Mutations in a minibinder against a Jatrophihabitans SCP-2 protein

The target was the SCP-2 sterol transfer family protein from Jatrophihabitans endophyticus.

Target sequence: MATVEECEDALHRLATRLSDNGEAAPRQARVRRTLSCTVRDLGVVFTGLLDDGKLTGIARASDPQAQVRLELGSDDLLELVDGSLRIGPALATGRVKVGAGVRDLLLLRSLL

Starting binder sequence: DEFLFNAIYLEALFESVISNFSEYSEEDFGEAMDLGADFEEIVEKRLEKKYKDKKKAKAYKAFKEAFEEFKRRYERYKKEAA

Computed backbone of the complex, before any changes:
Amino acid sequence: MATVEECEDALHRLATRLSDNGEAAPRQARVRRTLSCTVRDLGVVFTGLLDDGKLTGIARASDPQAQVRLELGSDDLLELVDGSLRIGPALATGRVKVGAGVRDLLLLRSLL
Amino acid sequence: DEFLFNAIYLEALFESVISNFSEYSEEDFGEAMDLGADFEEIVEKRLEKKYKDKKKAKAYKAFKEAFEEFKRRYERYKKEAA
């Protein structure tokens, strides 16, 4: 079980990683999407904005209308960010739930 | 455990890609292929747990049928592009 601070730090590491990969992405990666991430075991929600392949605006907030919605445990969030857990396996084990359009899920997978 | 929801979601994903094939890019096909293959691999390693529940077994079968159809369509696409 990770802390809220560890989860927030992981999201900022992801944001930094995406910024450091700052070459122009394929056209589909230029989309703008609102994100929410519910961390079940901590009872916290993080929100953010995915814009042109970069993650910004990370905040502890609620956005039930977010275009891309993740629900998972704190340890699973850390594993997704560090690459030790991929979305496919996470879905197969039932550890992650995703609410997204088809292209948005494929885009998210490509960026993790 | 969100497996039932996830299997239904992935079936719908592959049905959408197949039905709207011309609206997706080569990059989309590659990501979809990898996503489906990763999901399938993990479920097959845990086969006994997933097939004990009839709802989960039915959902996985539906996903697998859609994923197999996507693979056939994608192979045809690659041959036509070659």
């Amino acid at each position: 079980m990770a802390t809220v601070e560890e989860c927030e730090d992981a999201l900022h590491r992801l944001a930094t990683r995406l910024s450091d990969n700052g070459e122009a992405a394929p056209r589909q990666a230029r989309v703008r999407r609102t994100l929410s991430c519910t961390v079940r075991d901590l009872g916290v929600v993080f929100t953010g904005l995915l814009d042109d392949g970069k993650l910004t605006g990370i905040a502890r907030a609620s956005d039930p209308q977010a275009q891309v919605r993740l629900e998972l445990g704190s340890d699973d969030l850390l594993e997704l960010v560090d690459g030790s857990l991929r979305i496919g396996p996470a879905l197969a084990t039932g550890r992650v739930k995703v609410g997204a359009g088809v292209r948005d899920l494929l885009l998210l997978r490509s960026l993790l | 455990d969100e497996f039932l929801f996830n299997a239904i979601y992935l079936e719908a994903l592959f049905e959408s890609v197949i039905s709207n094939f011309s609206e997706y890019s080569e990059e989309d096909f590659g990501e979809a292929m990898d996503l489906g293959a990763d999901f399938e691999e993990i479920v097959e390693k845990r086969l006994e747990k997933k097939y004990k529940d009839k709802k989960k077994a039915k959902a996985y079968k539906a996903f697998k049928e859609a994923f197999e159809e996507f693979k056939r369509r994608y192979e045809r696409y690659k041959k036509e592009a070659a």

All structures and outcomes here were predicted by computer, and none was measured in an experiment.

Mutant 1. Glu23Asp with Ala32Ser was predicted to impair binding severely, so the starting design remained the running best. Binder Glu23, ending helix 1, had made a backbone hydrogen bond to target Arg103, while Ala32 in helix 2 rested on target Leu106. The mutant could not be placed reliably. A polar hydroxyl may suit that leucine poorly, but either mutation could have been responsible.

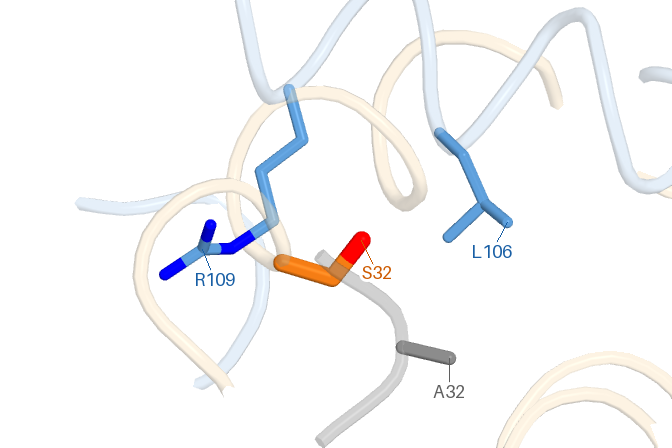
Ala32Ser near target Leu106 and Arg109, with the mutant overlaid on the earlier pose, the old side chain gray, the new one orange and target residues blue. Only one of the repeated predictions is pictured each time, with dashes for its possible hydrogen bonds; the text counts only contacts that most of the models share.

Mutant 2. Phe5Gln was predicted to improve binding and became the running best. The phenylalanine in helix 1 had lain against target Lys97, whereas glutamine made no lasting target contact. The contacts do not explain the gain, though a polar residue may suit this edge of the interface.

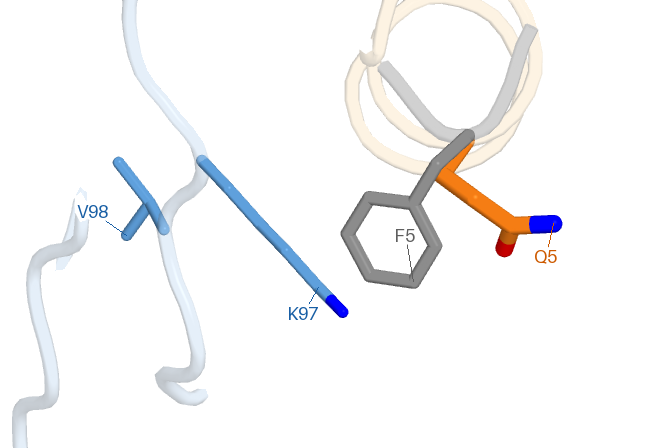
Phe5Gln beside target Lys97 and Val98.

Mutant 3. Leu13Ile with Glu27Pro was predicted to be highly damaging and was dropped. Leu13 in helix 1 had touched target Val102, and Glu27 in helix 2 had only grazed target Pro26 and Arg27. No dependable binding pose emerged. Isoleucine branches close to the backbone and proline lacks an amide hydrogen, so either might have disturbed its helix.

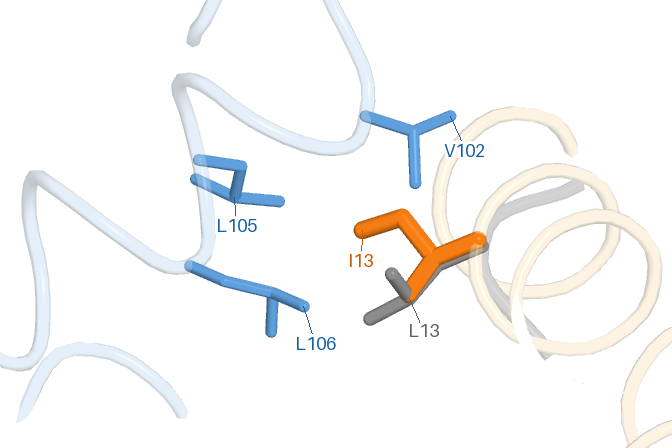
Leu13Ile with target Val102, Leu105 and Leu106.

Mutant 4. Asn6Trp was predicted to diminish binding sharply and was rejected. Asn6 in helix 1 had rested on target Leu91 and hydrogen-bonded to the backbone of Leu91 and Val96. With tryptophan, the complex had no trustworthy arrangement. The large ring probably could neither fit there nor replace the small amide's bonds.

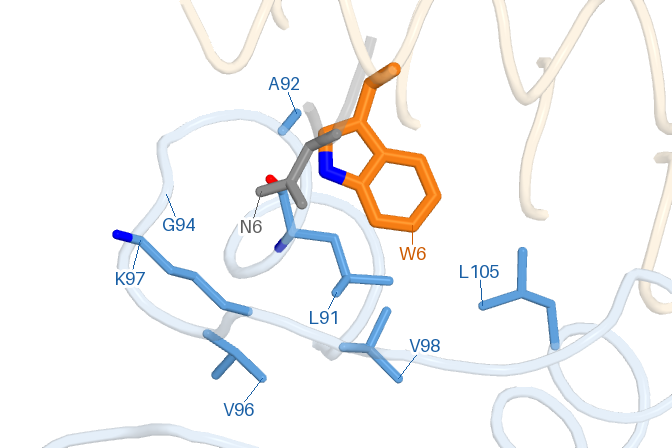
Asn6Trp among target Leu91, Val96 and their neighbors.

Mutant 5. Glu31Ala with Lys58Glu was predicted to impair binding greatly and was not kept. Glu31 in helix 2 had lain against target Leu106 and Ser110 and formed a salt bridge with Arg109. Alanine retained only Leu106, and new contacts from binder Leu13 to target Leu105 and binder Asp34 to Arg109 did not compensate. Position 58 in helix 3 had no stable target contact with either residue. Shortening Glu31 was the more visible cause, but the charge reversal could have affected the binder's fold.

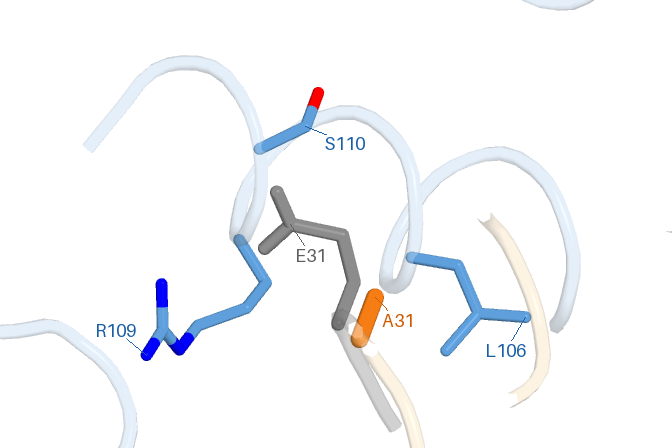
Glu31Ala facing target Leu106, Arg109 and Ser110.

Mutant 6. Leu13Ala with Asp28Gln was predicted to boost binding, and both joined Phe5Gln in the running best. Alanine still touched target Val102, so that contact did not need a large side chain. In helix 2, binder Asp28 had just brushed target Leu106, while the longer, neutral glutamine settled against the target's own Gln28. Either change may have eased the fit, and their contributions could not be separated.

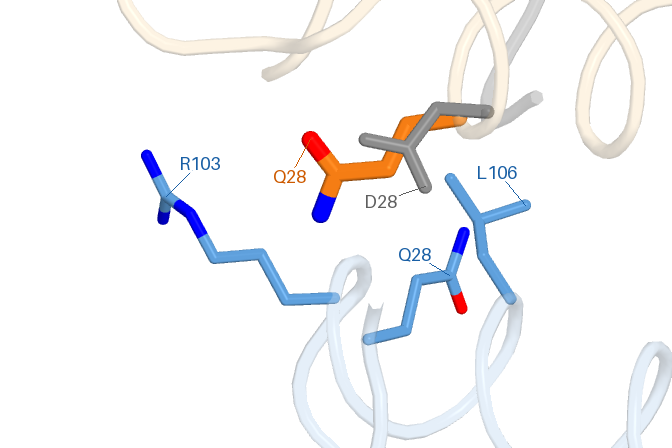
Asp28Gln with target Gln28, Arg103 and Leu106.

Mutant 7. Glu2Phe with Lys61Glu was predicted to be tolerated, leaving the running best unchanged. Glu2, in the binder's opening loop, had touched target Lys97 and sat near the like-charged Glu71. Phenylalanine removed that pairing, spread over target Arg40, Glu71, Gly94, Val96 and Lys97, and made a backbone hydrogen bond with Gly94. Position 61 in helix 3 had no persistent target contact before or after. The broader footprint brought no net gain, unless Lys61Glu masked one.

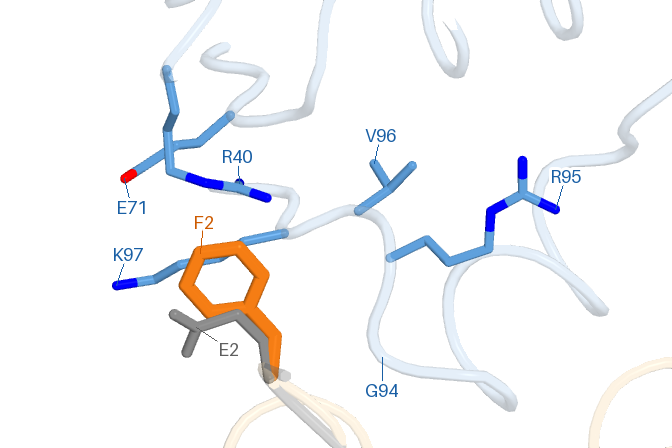
Glu2Phe near target Arg40, Glu71, Gly94, Val96 and Lys97.

Mutant 8. Glu31Ile with Asp38Glu was predicted to leave binding about the same and was not adopted. Isoleucine gave up the salt bridge but lay against target Leu106, Arg109 and Ser110, and binder Tyr24 also reached Leu106. Further along helix 2, Glu38 kept the aspartate's salt bridge to Arg109 and its contact with target Pro89, losing Gly88. Nonpolar packing may have replaced the lost charge pair.

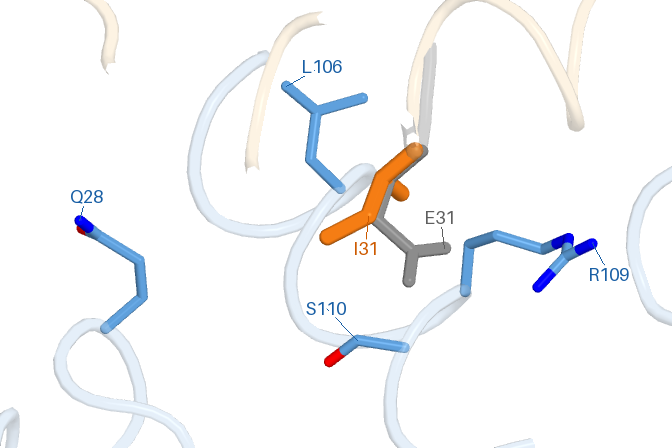
Glu31Ile with target Gln28, Leu106, Arg109 and Ser110.

Mutant 9. Glu31Ile alone was predicted to be tolerated, without displacing the running best. Isoleucine touched target Leu106 and Arg109. Binder Tyr24 and Gln28 gained contact with Leu106, while binder Leu35 lost target Ile87. The salt bridge at position 31 therefore appeared dispensable, and the contrast with mutant 5 suggested that side-chain bulk mattered more than charge.

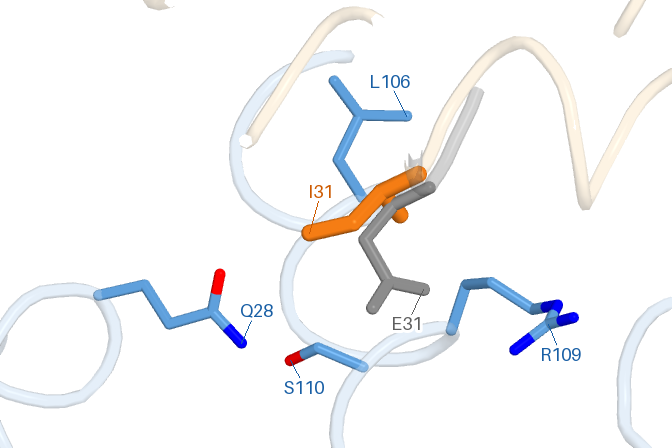
Glu31Ile by itself, near target Leu106, Arg109 and Ser110.

Mutant 10. Asp34Asn with Leu35Ile was predicted to be very damaging and was discarded. In helix 2, Asp34 had touched target Arg109, and Leu35 had spanned Ile87, Leu105 and Arg109. Asparagine made no consistent contact, and isoleucine kept only Leu105. Binder Asp38 also lost its salt bridge to Arg109, and Glu31 lost target Leu106 and Ser110. Removing a charge, reshaping the leucine, or both apparently loosened this stretch of helix from the target.

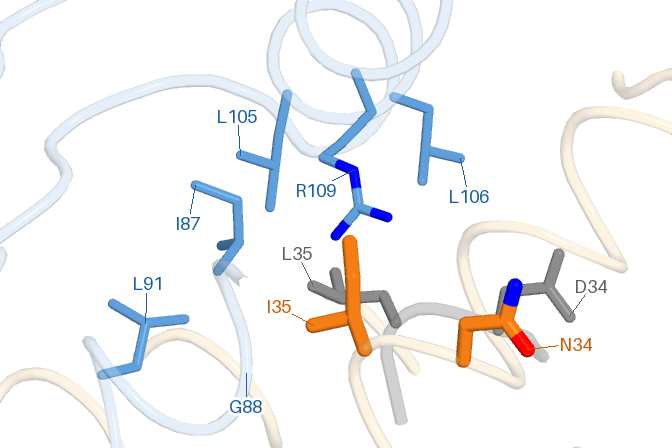
Leu35Ile and Asp34Asn with target Ile87, Leu105, Arg109 and nearby residues.

Mutant 11. Ser16Glu with Val43Ser was predicted to have little effect on binding, and the running best stood. In helix 1, glutamate made fuller contact with target Val102, which serine had only skimmed. In helix 2, Val43 had rested on target Ala92, which its replacement hardly reached. Both positions may be permissive, or a gain may have offset a loss.

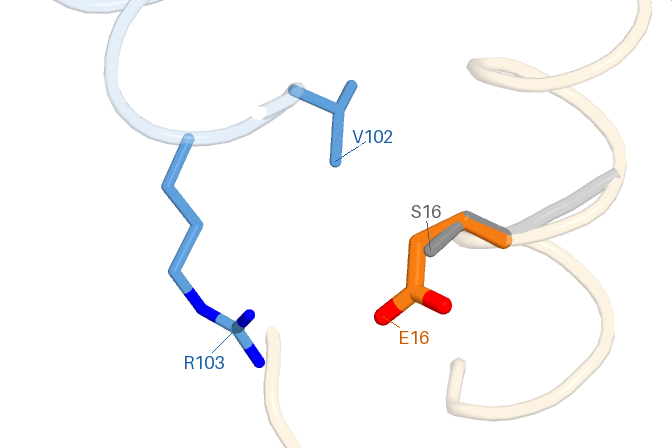
Ser16Glu beside target Val102 and Arg103.

Mutant 12. Tyr9Leu was predicted to diminish binding and was set aside. Leucine preserved this helix 1 position's contacts with target Val98 and Leu105 but could not make the tyrosine's hydrogen bond to the Ala100 backbone. Binder Phe3 and Leu10 also lost target Ala92 and Leu91, respectively, although Ser16 and Tyr24 gained contacts. The tyrosine's reach and hydroxyl probably helped seat the helix.

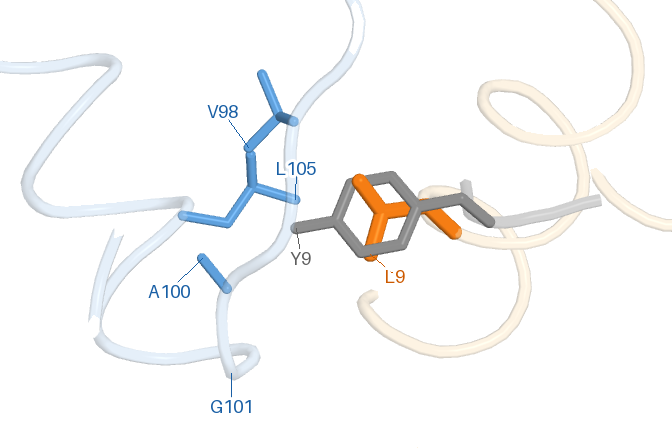
Tyr9Leu with target Val98, Ala100, Gly101 and Leu105.

Mutant 13. Asp38Glu alone was predicted to be neutral for binding and was not carried forward. The longer acid kept target Pro89 and the Arg109 salt bridge and added a bridge to Arg86. However, it left Gly88, and binder Leu35 lost target Ile87. The added charge pairing may have been balanced by looser packing.

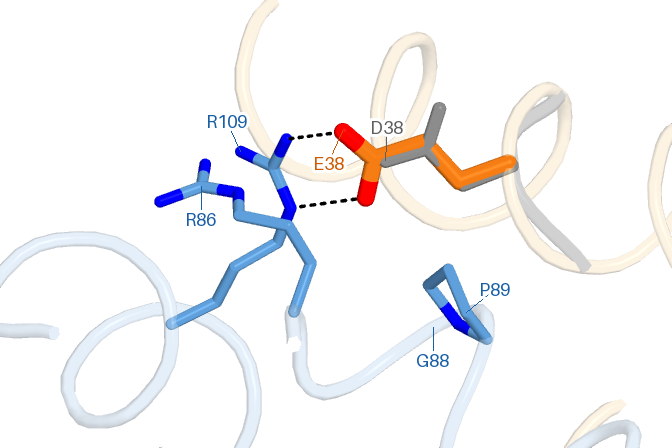
Asp38Glu among target Arg86, Gly88, Pro89 and Arg109.

Mutant 14. Glu27Asp with Arg46Ser was predicted to be tolerated, and the running best was retained. Glu27 had been in marginal contact with target Arg27 and Gln28, and Arg46 in helix 2 had leaned on target Thr93. Neither shorter residue held a target contact, and binder Glu2 was no longer close to target Glu71. Both mutated positions seemed peripheral.

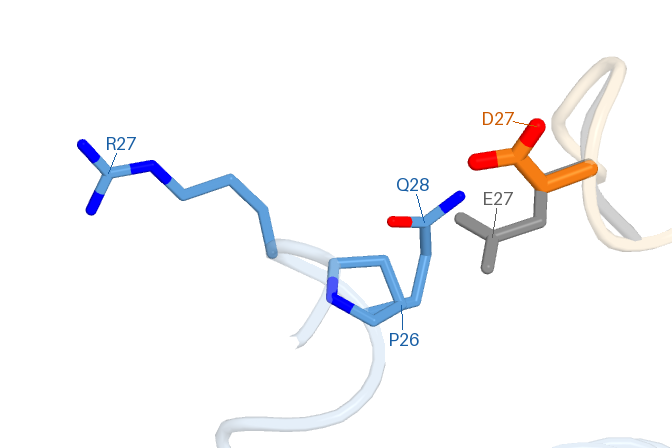
Glu27Asp near target Pro26, Arg27 and Gln28.

Mutant 15. Tyr24Ile was predicted to impair binding and was not taken further. From the loop between helices 1 and 2, tyrosine had covered target Val102 and Arg103, but isoleucine reached only Arg103. A broad ring was probably better able to lie across both the valine and the arginine's side chain.

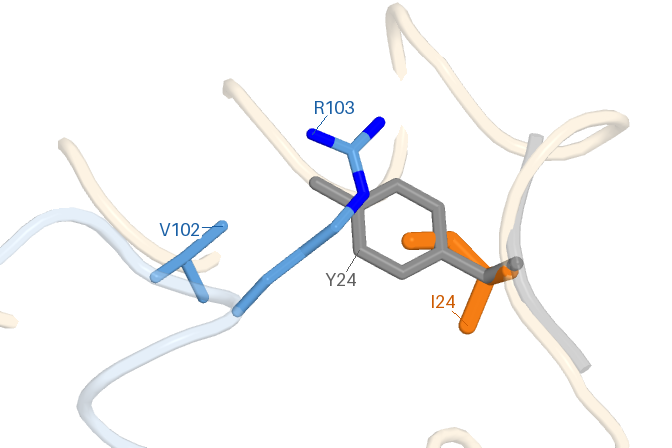
Tyr24Ile against target Val102 and Arg103.

Mutant 16. Glu27Asp with Leu35Ala was predicted to diminish binding drastically and was rejected. No reliable pose was found. Because Glu27Asp had been tolerated in mutant 14, Leu35Ala was the likelier cause. A methyl group presumably could not fill the space leucine had occupied between target Ile87, Leu105 and Arg109.

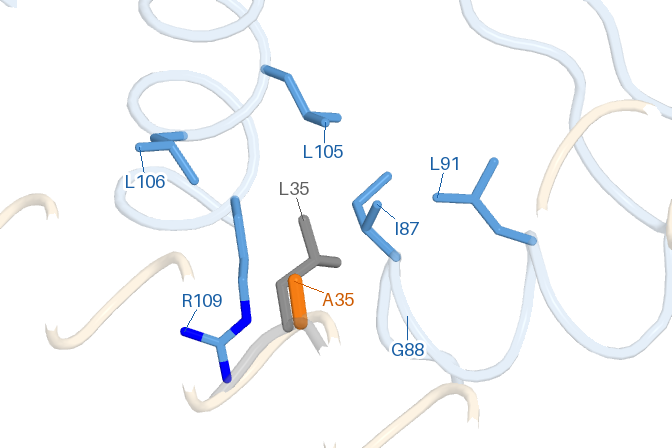
Leu35Ala overlaid on the earlier pose, with target Ile87, Leu105, Arg109 and their neighbors.

The best design overall was mutant 6, carrying Phe5Gln, Leu13Ala and Asp28Gln. It had a confidently modelled interface and was predicted to bind better than the starting design.

Final binder sequence: DEFLQNAIYLEAAFESVISNFSEYSEEQFGEAMDLGADFEEIVEKRLEKKYKDKKKAKAYKAFKEAFEEFKRRYERYKKEAA

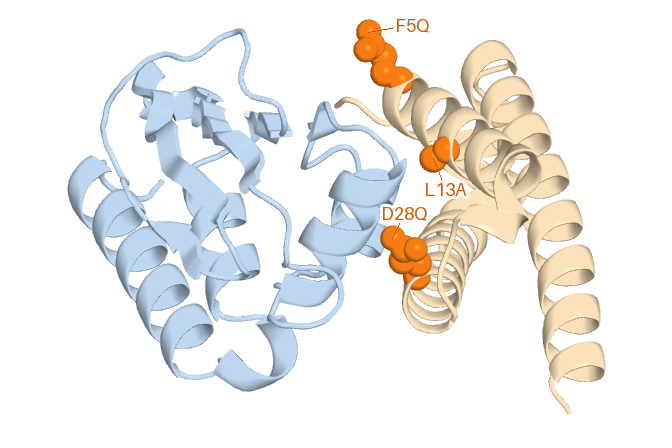
The final complex, with the target pale blue, the binder pale orange and the side chains that differ from the start as orange spheres.

The predictions favored a binder that covered the target's nonpolar surface around Ile87, Leu91, Val102, Leu105 and Leu106 while satisfying nearby backbone groups. Single mutations gave the clearest support for a small amide at binder position 6, bonding to the Leu91 and Val96 backbone, tyrosine at 9, reaching Ala100, and an aromatic ring at 24, over Val102 and Arg103. Paired mutations pointed to leucine at 35 and a side chain larger than alanine at 31, where glutamate and isoleucine both served. Either acid suited position 38 opposite target Arg109. Binder Leu10, Phe39 and Ile42 also lay on the target's Pro89 to Ala92 stretch but were never varied.

Glutamine was favored at binder position 5, as was alanine at 13 together with glutamine at 28. Extra contacts at 2, 16 and 38 brought no clear predicted gain. The results argued against a bulky ring at 6, aliphatic replacements for either tyrosine, and shrinking or reshaping Leu35. They also advised caution with Glu23Asp, Ala32Ser, Leu13Ile, Glu27Pro, Lys58Glu and Asp34Asn, each seen only in a pair predicted to be damaging.